# Fitting a minibinder to a flavin reductase surface

A binder for this site has to satisfy several kinds of chemistry at once. The target, a flavin reductase family protein from Actinomycetes, mixes nonpolar side chains with hydroxyls, exposed backbone and charges of both signs. Covering the nonpolar parts means shutting out water, which can leave nearby polar groups in need of new partners.

Target sequence: MGGLCEMSAKVPITDTRFRAVMGSIPTPVAVVSTFDGDRPHGTTVSAFMSLSIAPPMVVVSLDRSSDLLRHITESRRFAINVLAAHQSAIAAAFAKKGTDKMQISDTAWHVDSGLPRIDEASGWVACHVASMVEGGDHIIVLGHVAALDHLPVPPLVYHQGTFGLHAPMAENNG

The starting design, a 63-residue helical minibinder: DFADFLEEFFGGSDVSDFESAVQAVKQLLRENPDLSDDDIDAIKEKLEEYYDPDFIEMLFQLQ

Co-folded model of the target and the binder:
């Protein structure tokens, strides 16, 4: 108890405080894609990360009510299309609800490794589902990487409701 | 009534436009720092008419 302050009466963890802290973290932006039979699906997400090198694995966190989660549960495969800085319009389009987003969108895509791949994305990670783990109101989907690729273009960043890009710190020429 | 507030708020904003939706949610959260879990659920429910739940989590900065 000494210097450690975790008393129920001190500073409660409220939704507002949680959101404020999480919103301070800049995040990558991706479209996670899969097939429902012959129908491609994709949804804009930021909750993904690398997990393991040996074997190569990734993680995506999806809301329990997510249509994408339901499709991935059935297909047992998914891809992470890490968006490039110039693709914020794609991020906005795939944030919208819809069953035909990839068919009716102006977004160029093709099939790679049996999964929908968005053209010109900065990163591509095609996966088989390894496991699904409960995480509160989300399901954590672990993926074994079956194929990957990248383009040397700046990635899209999301921070506090704004799409942007990473700017390296200036070197001191002094 | 918070439900009436939400209808009035979203009725005045073009929530189907992505930039407008982002700014409306940011303003709503900034102006209402003590929202209950039920209030947050009501906001999310309204947004689910237009956006996938995974993006709605990005709007609330929960990732």
């Amino acid at each position: 108890m000494g210097g450690l302050c975790e008393m129920s009466a001190k500073v409660p963890i409220t939704d507002t405080r949680f959101r404020a802290v999480m919103g301070s973290i800049p995040t990558p932006v991706a479209v996670v894609s899969t097939f429902d039979g012959d129908r491609p699906h994709g949804t804009t997400v930021s909750a993904f990360m690398s997990l393991s090198i040996a074997p190569p694995m990734v993680v995506v966190s999806l809301d329990r009510s997510s249509d994408l989660l339901r499709h991935i549960t059935e297909s047992r495969r998914f891809a992470i299309n890490v968006l490039a800085a110039h693709q914020s319009a794609i991020a906005a389009a795939f944030a919208k609800k819809g069953t035909d987003k990839m068919q009716i969108s102006d977004t160029a895509w093709h099939v790679d490794s049996g999964l929908p791949r968005i053209d010109e994305a900065s990163g591509w990670v095609a996966c088989h589902v390894a496991s699904m783990v409960e995480g509160g109101d989300h399901i954590i989907v672990l993926g074994h990487v079956a194929a990957l690729d990248h383009l040397p273009v700046p990635p899209l960043v999301y921070h506090q409701g704004t799409f942007g890009l990473h700017a390296p710190m200036a070197e001191n020429n002094g | 009534d918070f439900a009436d507030f939400l209808e009035e708020f979203f009725g005045g904003s073009d929530v189907s436009d992505f930039e407008s939706a982002v700014q409306a949610v940011k303003q709503l959260l900034r102006e209402n720092p003590d929202l209950s879990d039920d209030d947050i659920d009501a906001i999310k429910e309204k947004l689910e008419e237009y956006y996938d739940p995974d993006f709605i989590e990005m709007l609330f900065q929960l990732q």

All structures here are computed, and every outcome comes from comparing predicted interfaces, with nothing measured. Each step modifies the current lead, the best design so far.

## The start and end of helix 4

Step 1 changes D to S at position 52 and P to Q at position 53, and the design ranks worse. In the starting design, binder D52 hydrogen bonds to target T43, forms a salt bridge with K101 and pairs its backbone with that of A95, while binder P53 rests against target D63. The variant cannot be placed reliably. Losing the carboxylate or the rigid proline could each be responsible.

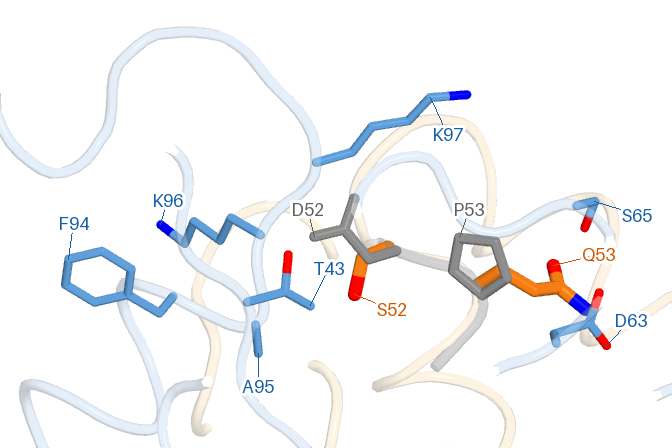
D to S at position 52 and P to Q at position 53 near target T43, D63 and A95, with old side chains gray, new ones orange and target residues blue. Only one of the repeated predictions is pictured each time, with dashes for its possible hydrogen bonds; the text goes by what most predictions agree on, which may be fewer bonds.

Step 2, D to E at position 37 with Q to Y at position 61, ranks better and becomes the current lead. Binder Q61 only grazes the target, whereas the tyrosine lies against target F18, R19, M22 and G23, a surface suited to a broad ring. Position 37 no longer holds a negative charge near target D15, and binder E57 leaves target D63 and hydrogen bonds to H138. Better coverage and less repulsion may both contribute.

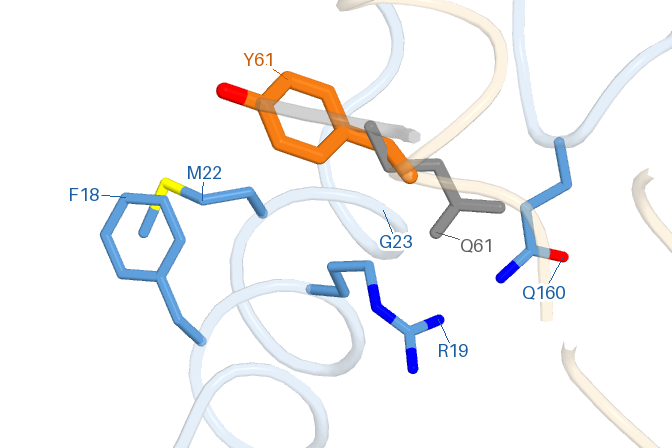
Q to Y at position 61, beside target F18, R19, M22 and G23.

Step 3 makes three substitutions, Y to M at position 50, Y to F at position 61 and L to M at position 62, and comes out behind in the prediction. Binder M50 keeps the backbone bond to target K97, and M62 still meets target Q160. Without the hydroxyl, the ring at 61 loses target F18, a possible but unisolated cause.

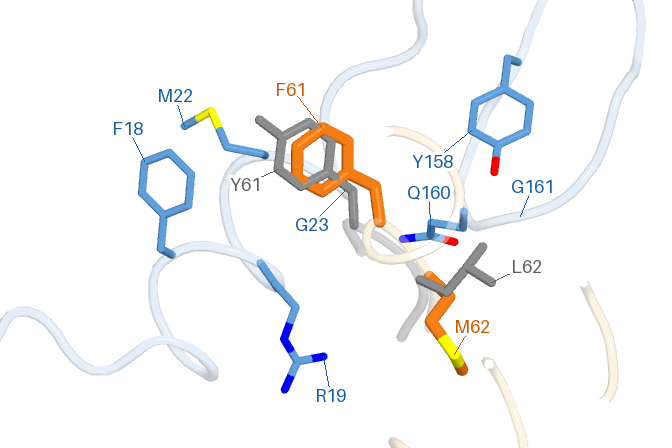
Y to F at position 61 and L to M at position 62, near target F18, R19, M22 and Q160.

## The faces around target Y158 and A95

Step 4 pairs V to L at position 22 with M to F at position 58, and the calculation disfavors it. Binder L22 still sits against target G161. F58 keeps the methionine's contacts with target S46 and Y158, adding V45 and a backbone hydrogen bond to Y158. However, binder Y61 loses target F18, and binder L62 loses Q160. The extra bulk may displace its neighbors.

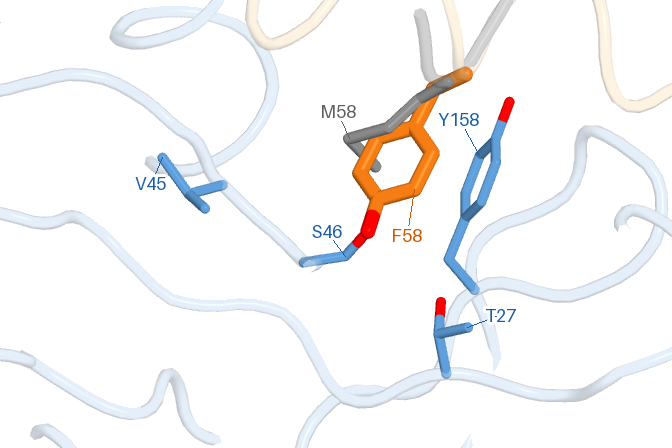
M to F at position 58, among target V45, S46 and Y158.

In step 5, S to E at position 16, F to L at position 55 and E to Y at position 57 leave the ranking about level, so the lead stands. Position 16 keeps its backbone bond to target K96, and L55 touches target T44 as well as A95. Y57 leans against target H138 where the glutamate made a hydrogen bond. Binder Y61 gains target D15 but loses M22, so gains and losses may cancel.

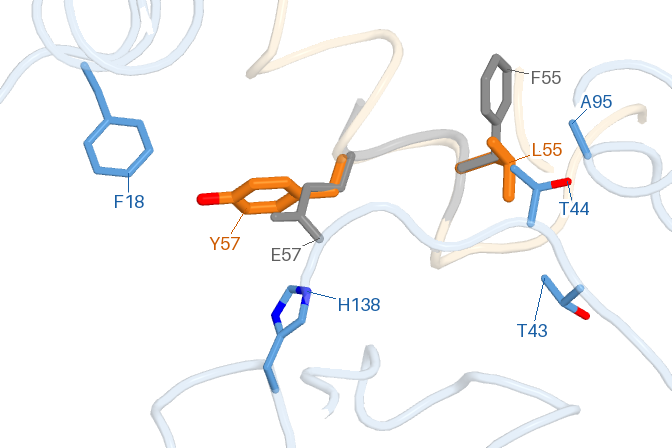
F to L at position 55 and E to Y at position 57, with target T44, A95 and H138.

## The polar patch at target T43 and S66

With D to K at position 52 and D to Y at position 54, step 6 ranks far worse. In the lead, binder D54 hydrogen bonds to target S66 and the backbone of D63, while binder D52 engages target T43 and K101. The variant has no dependable placement. Lysine would put a positive charge beside target K101, and tyrosine would replace a compact hydrogen bond acceptor with a large ring. Either could disrupt the patch.

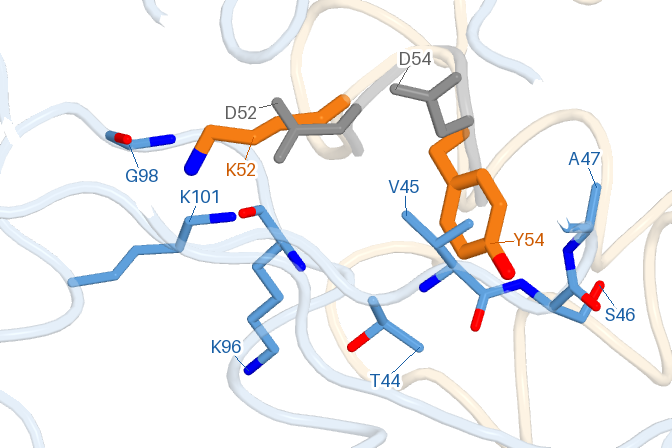
D to K at position 52 and D to Y at position 54, overlaid on the earlier design's pose near target T44, V45 and K101.

## Helix 3 and the flanking loops

Step 7 brings I to L at position 40, F to I at position 55 and L to Q at position 62. It ranks about the same and is not kept. Binder L40 settles more fully against target D15, I55 adds target T44 to A95, and Q62 retains target Q160. Together with step 5, this suggests that position 55 can manage without an aromatic ring.

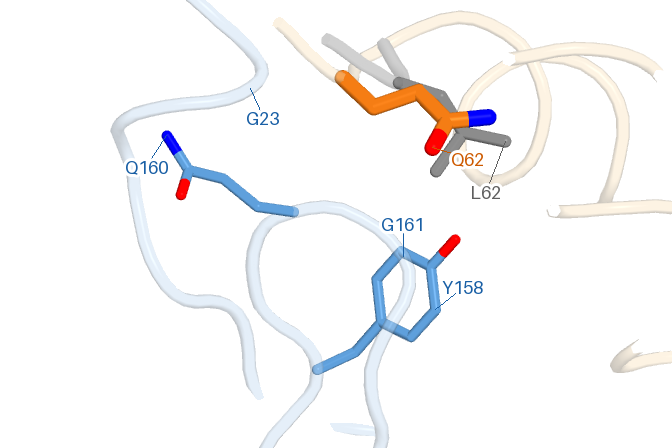
L to Q at position 62, near target Y158, Q160 and G161.

Step 8, D to E at position 17, makes no real difference to the ranking and is set aside. Neither acid holds a lasting contact with the target, so the extra length has little to act on.

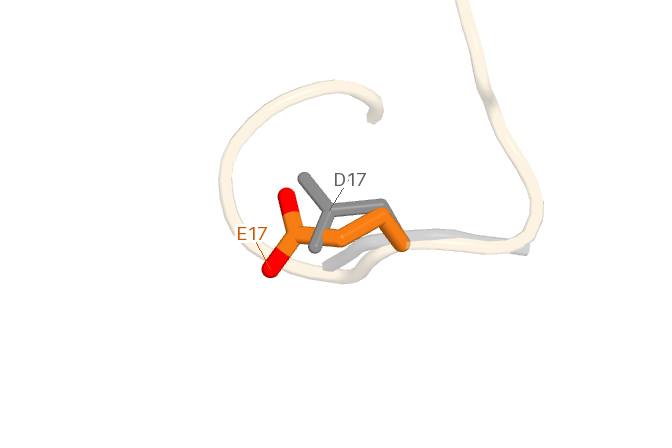
D to E at position 17, with no target residue close enough to draw.

The design ranks lower in step 9, after L to H at position 29 and E to V at position 48. The histidine gives up the leucine's contact with target R19, and the valine only brushes target K97, without the glutamate's backbone hydrogen bond. Binder E57 also loses target H138 and moves back near the like charge of D63. Any of these could account for the drop.

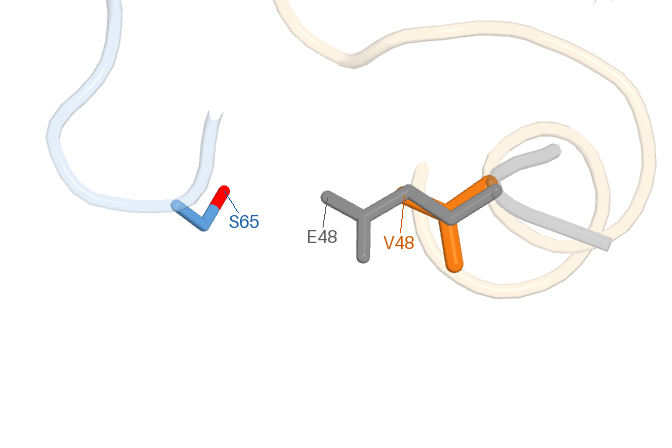
E to V at position 48, with target S65.

## From target R19 to K96

Step 10 combines S to T at position 16, E to Q at position 57 and F to L at position 60. It is favored by the calculation, and all three carry forward. Binder T16 keeps the backbone bond to target K96, but Q57 and L60 only skim their predecessors' partners, target H138 and R19. Elsewhere, binder Y61 gains a hydrogen bond to target D15 while losing M22, and binder L62 shifts from target Q160 to M22 and Y158. This resettling may help, as may removing an acid near target D63.

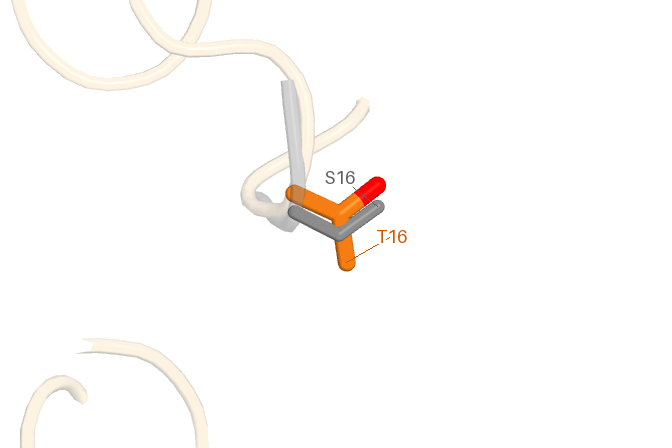
S to T at position 16, with no target residue near enough to show.

For step 11, I to Y at position 40, Y to Q at position 51 and F to R at position 55 rank far lower. In the lead, binder I40 touches target D15, while binder Y51 and F55 cover target A95, with Y51 also against K96. The prediction finds no convincing arrangement for the variant. Polar side chains plausibly suit the methyl group of A95 poorly, though the larger residue at 40 could also interfere.

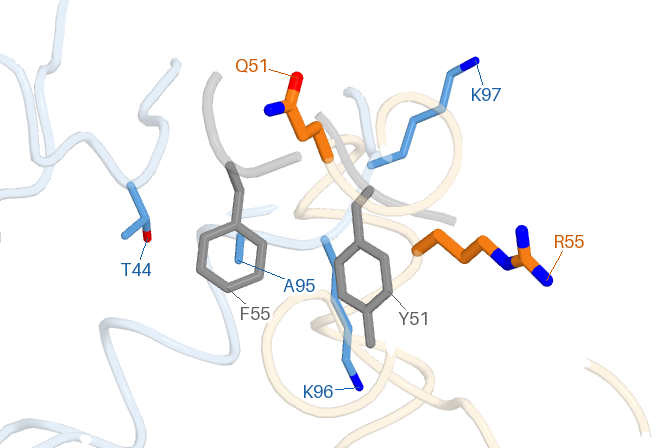
Y to Q at position 51 and F to R at position 55, superimposed on the earlier design's pose near target A95 and K96.

Step 12 changes only Y to F at position 51, comes out ahead and becomes the current lead. The ring stays against target K96 but lets go of A95. Binder F18 gains target Y158 and G161, and binder Y61 regains M22, while binder K26, L29 and P33 lose contacts. The improvement belongs to this substitution, perhaps because a purely nonpolar ring better suits the hydrocarbon part of the lysine.

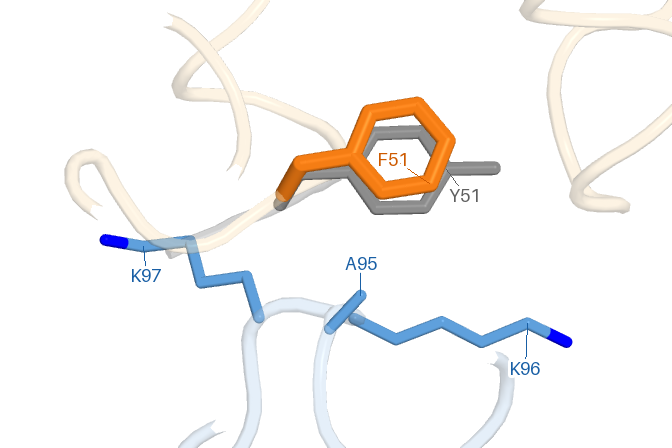
Y to F at position 51, beside target A95, K96 and K97.

## Around target V45 and G161

Step 13, Q to E at position 27 and D to E at position 54, ranks higher, and both substitutions join the lead. Position 27 has no stable target contact before or after. Binder E54 preserves the aspartate's contact with target L62 and its hydrogen bonds to S66 and the D63 backbone, and also reaches V45. Binder M58 loses a backbone bond to target Y158. Longer reach with the same carboxylate is a plausible benefit, although E27 may contribute.

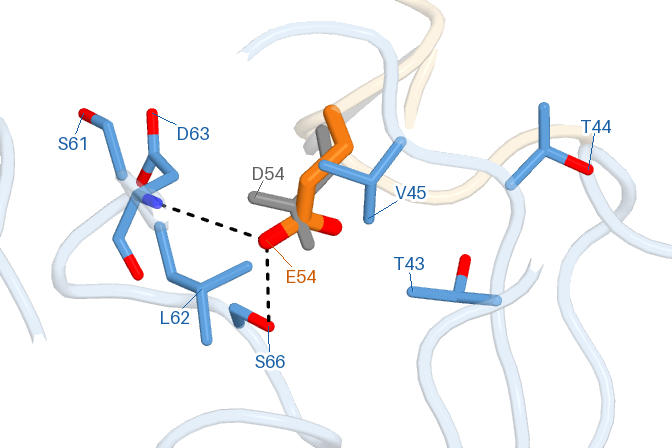
D to E at position 54, among target V45, L62, D63 and S66.

F to L at position 5 and V to A at position 22 put step 14 behind in the prediction. Position 5 has no regular target partner, and binder A22 still touches target G161. The contacts leave the result unexplained, though smaller side chains might loosen the binder's own core.

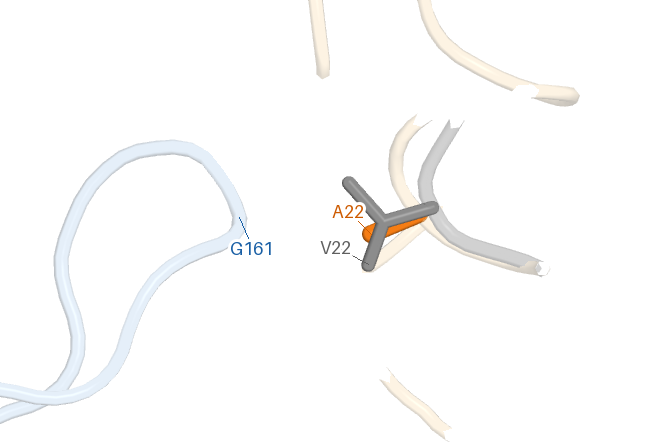
V to A at position 22, opposite target G161.

Step 15 takes D to E at position 17, V to A at position 22 and D to A at position 41, and ranks far worse. Binder E17 gains a salt bridge to target K96, and position 41 stays clear of the target. A22 now hardly reaches target G161, while binder Y61 loses M22 and binder L62 loses Q160. The salt bridge and a few contacts regained elsewhere apparently do not compensate.

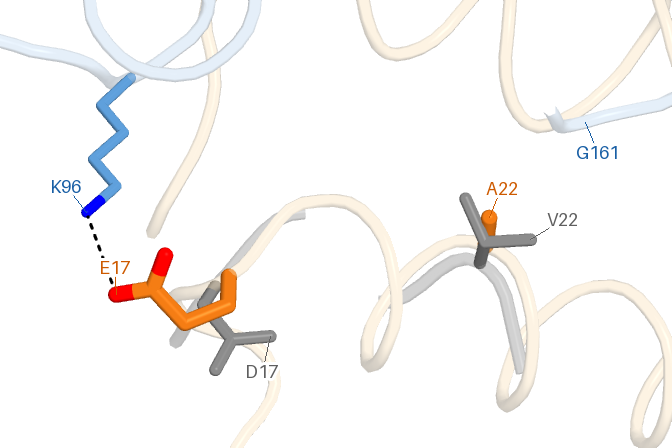
V to A at position 22 and D to E at position 17, with target G161 and K96.

## Helix 1

In step 16, D to A at position 4 is disfavored by the calculation. Neither residue makes sustained contact with the target, so the effect appears indirect. Binder F18 loses target G161, E37 loses I13 and Y61 loses M22, while binder K26, L29 and I40 gain contacts. Why this substitution shifts the interface is unclear.

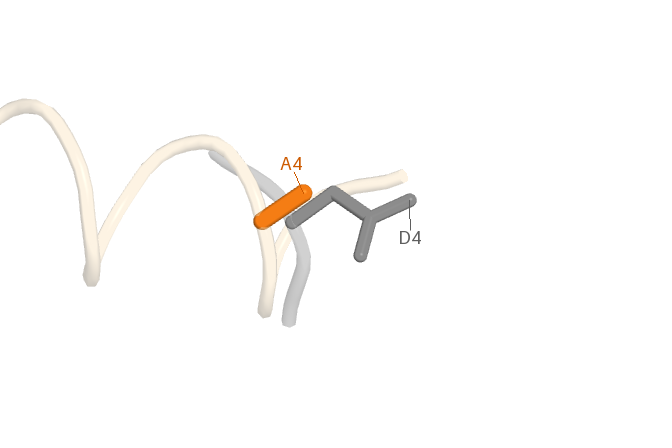
D to A at position 4, with no target residue within drawing range.

## What this surface asks of a binder

The best design comes from step 13 and carries the substitutions of steps 2, 10, 12 and 13. It ranks far better than the start, with a confidently predicted interface.

Final sequence: DFADFLEEFFGGSDVTDFESAVQAVKELLRENPDLSEDDIDAIKEKLEEYFDPEFIQMLLYLQ

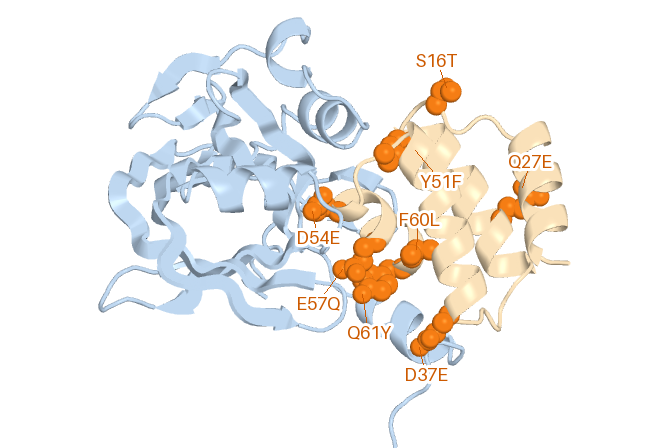
The whole final complex, with the target pale blue, the binder pale orange and side chains that differ from the start as orange spheres.

The predictions favor an interface built around helix 4 and the loop leading into it. Acids at binder positions 52 and 54 serve the polar patch: aspartate for target T43 and K101, and glutamate for S66 and the D63 backbone. Binder P53 sits between them, and neutral Q57 hydrogen bonds to target H138 in the final model.

Around these polar contacts, the calculation favors phenylalanine at 51 against target K96, a nonpolar residue at 55 over A95, methionine at 58 against S46 and Y158, and tyrosine at 61 across F18, R19 and M22. On helix 2, binder F18 covers target A92, Y158, G161 and F163, with binder V22 also against G161.

The predictions argue against replacing the acids at 52 and 54 with other chemistry, making 51 and 55 polar, enlarging 58, or resizing the valine at 22. These cautions come from combined substitutions, so the blame on any one position is tentative. Even distant residues deserve care, since removing the acid at position 4 is enough to lower the ranking.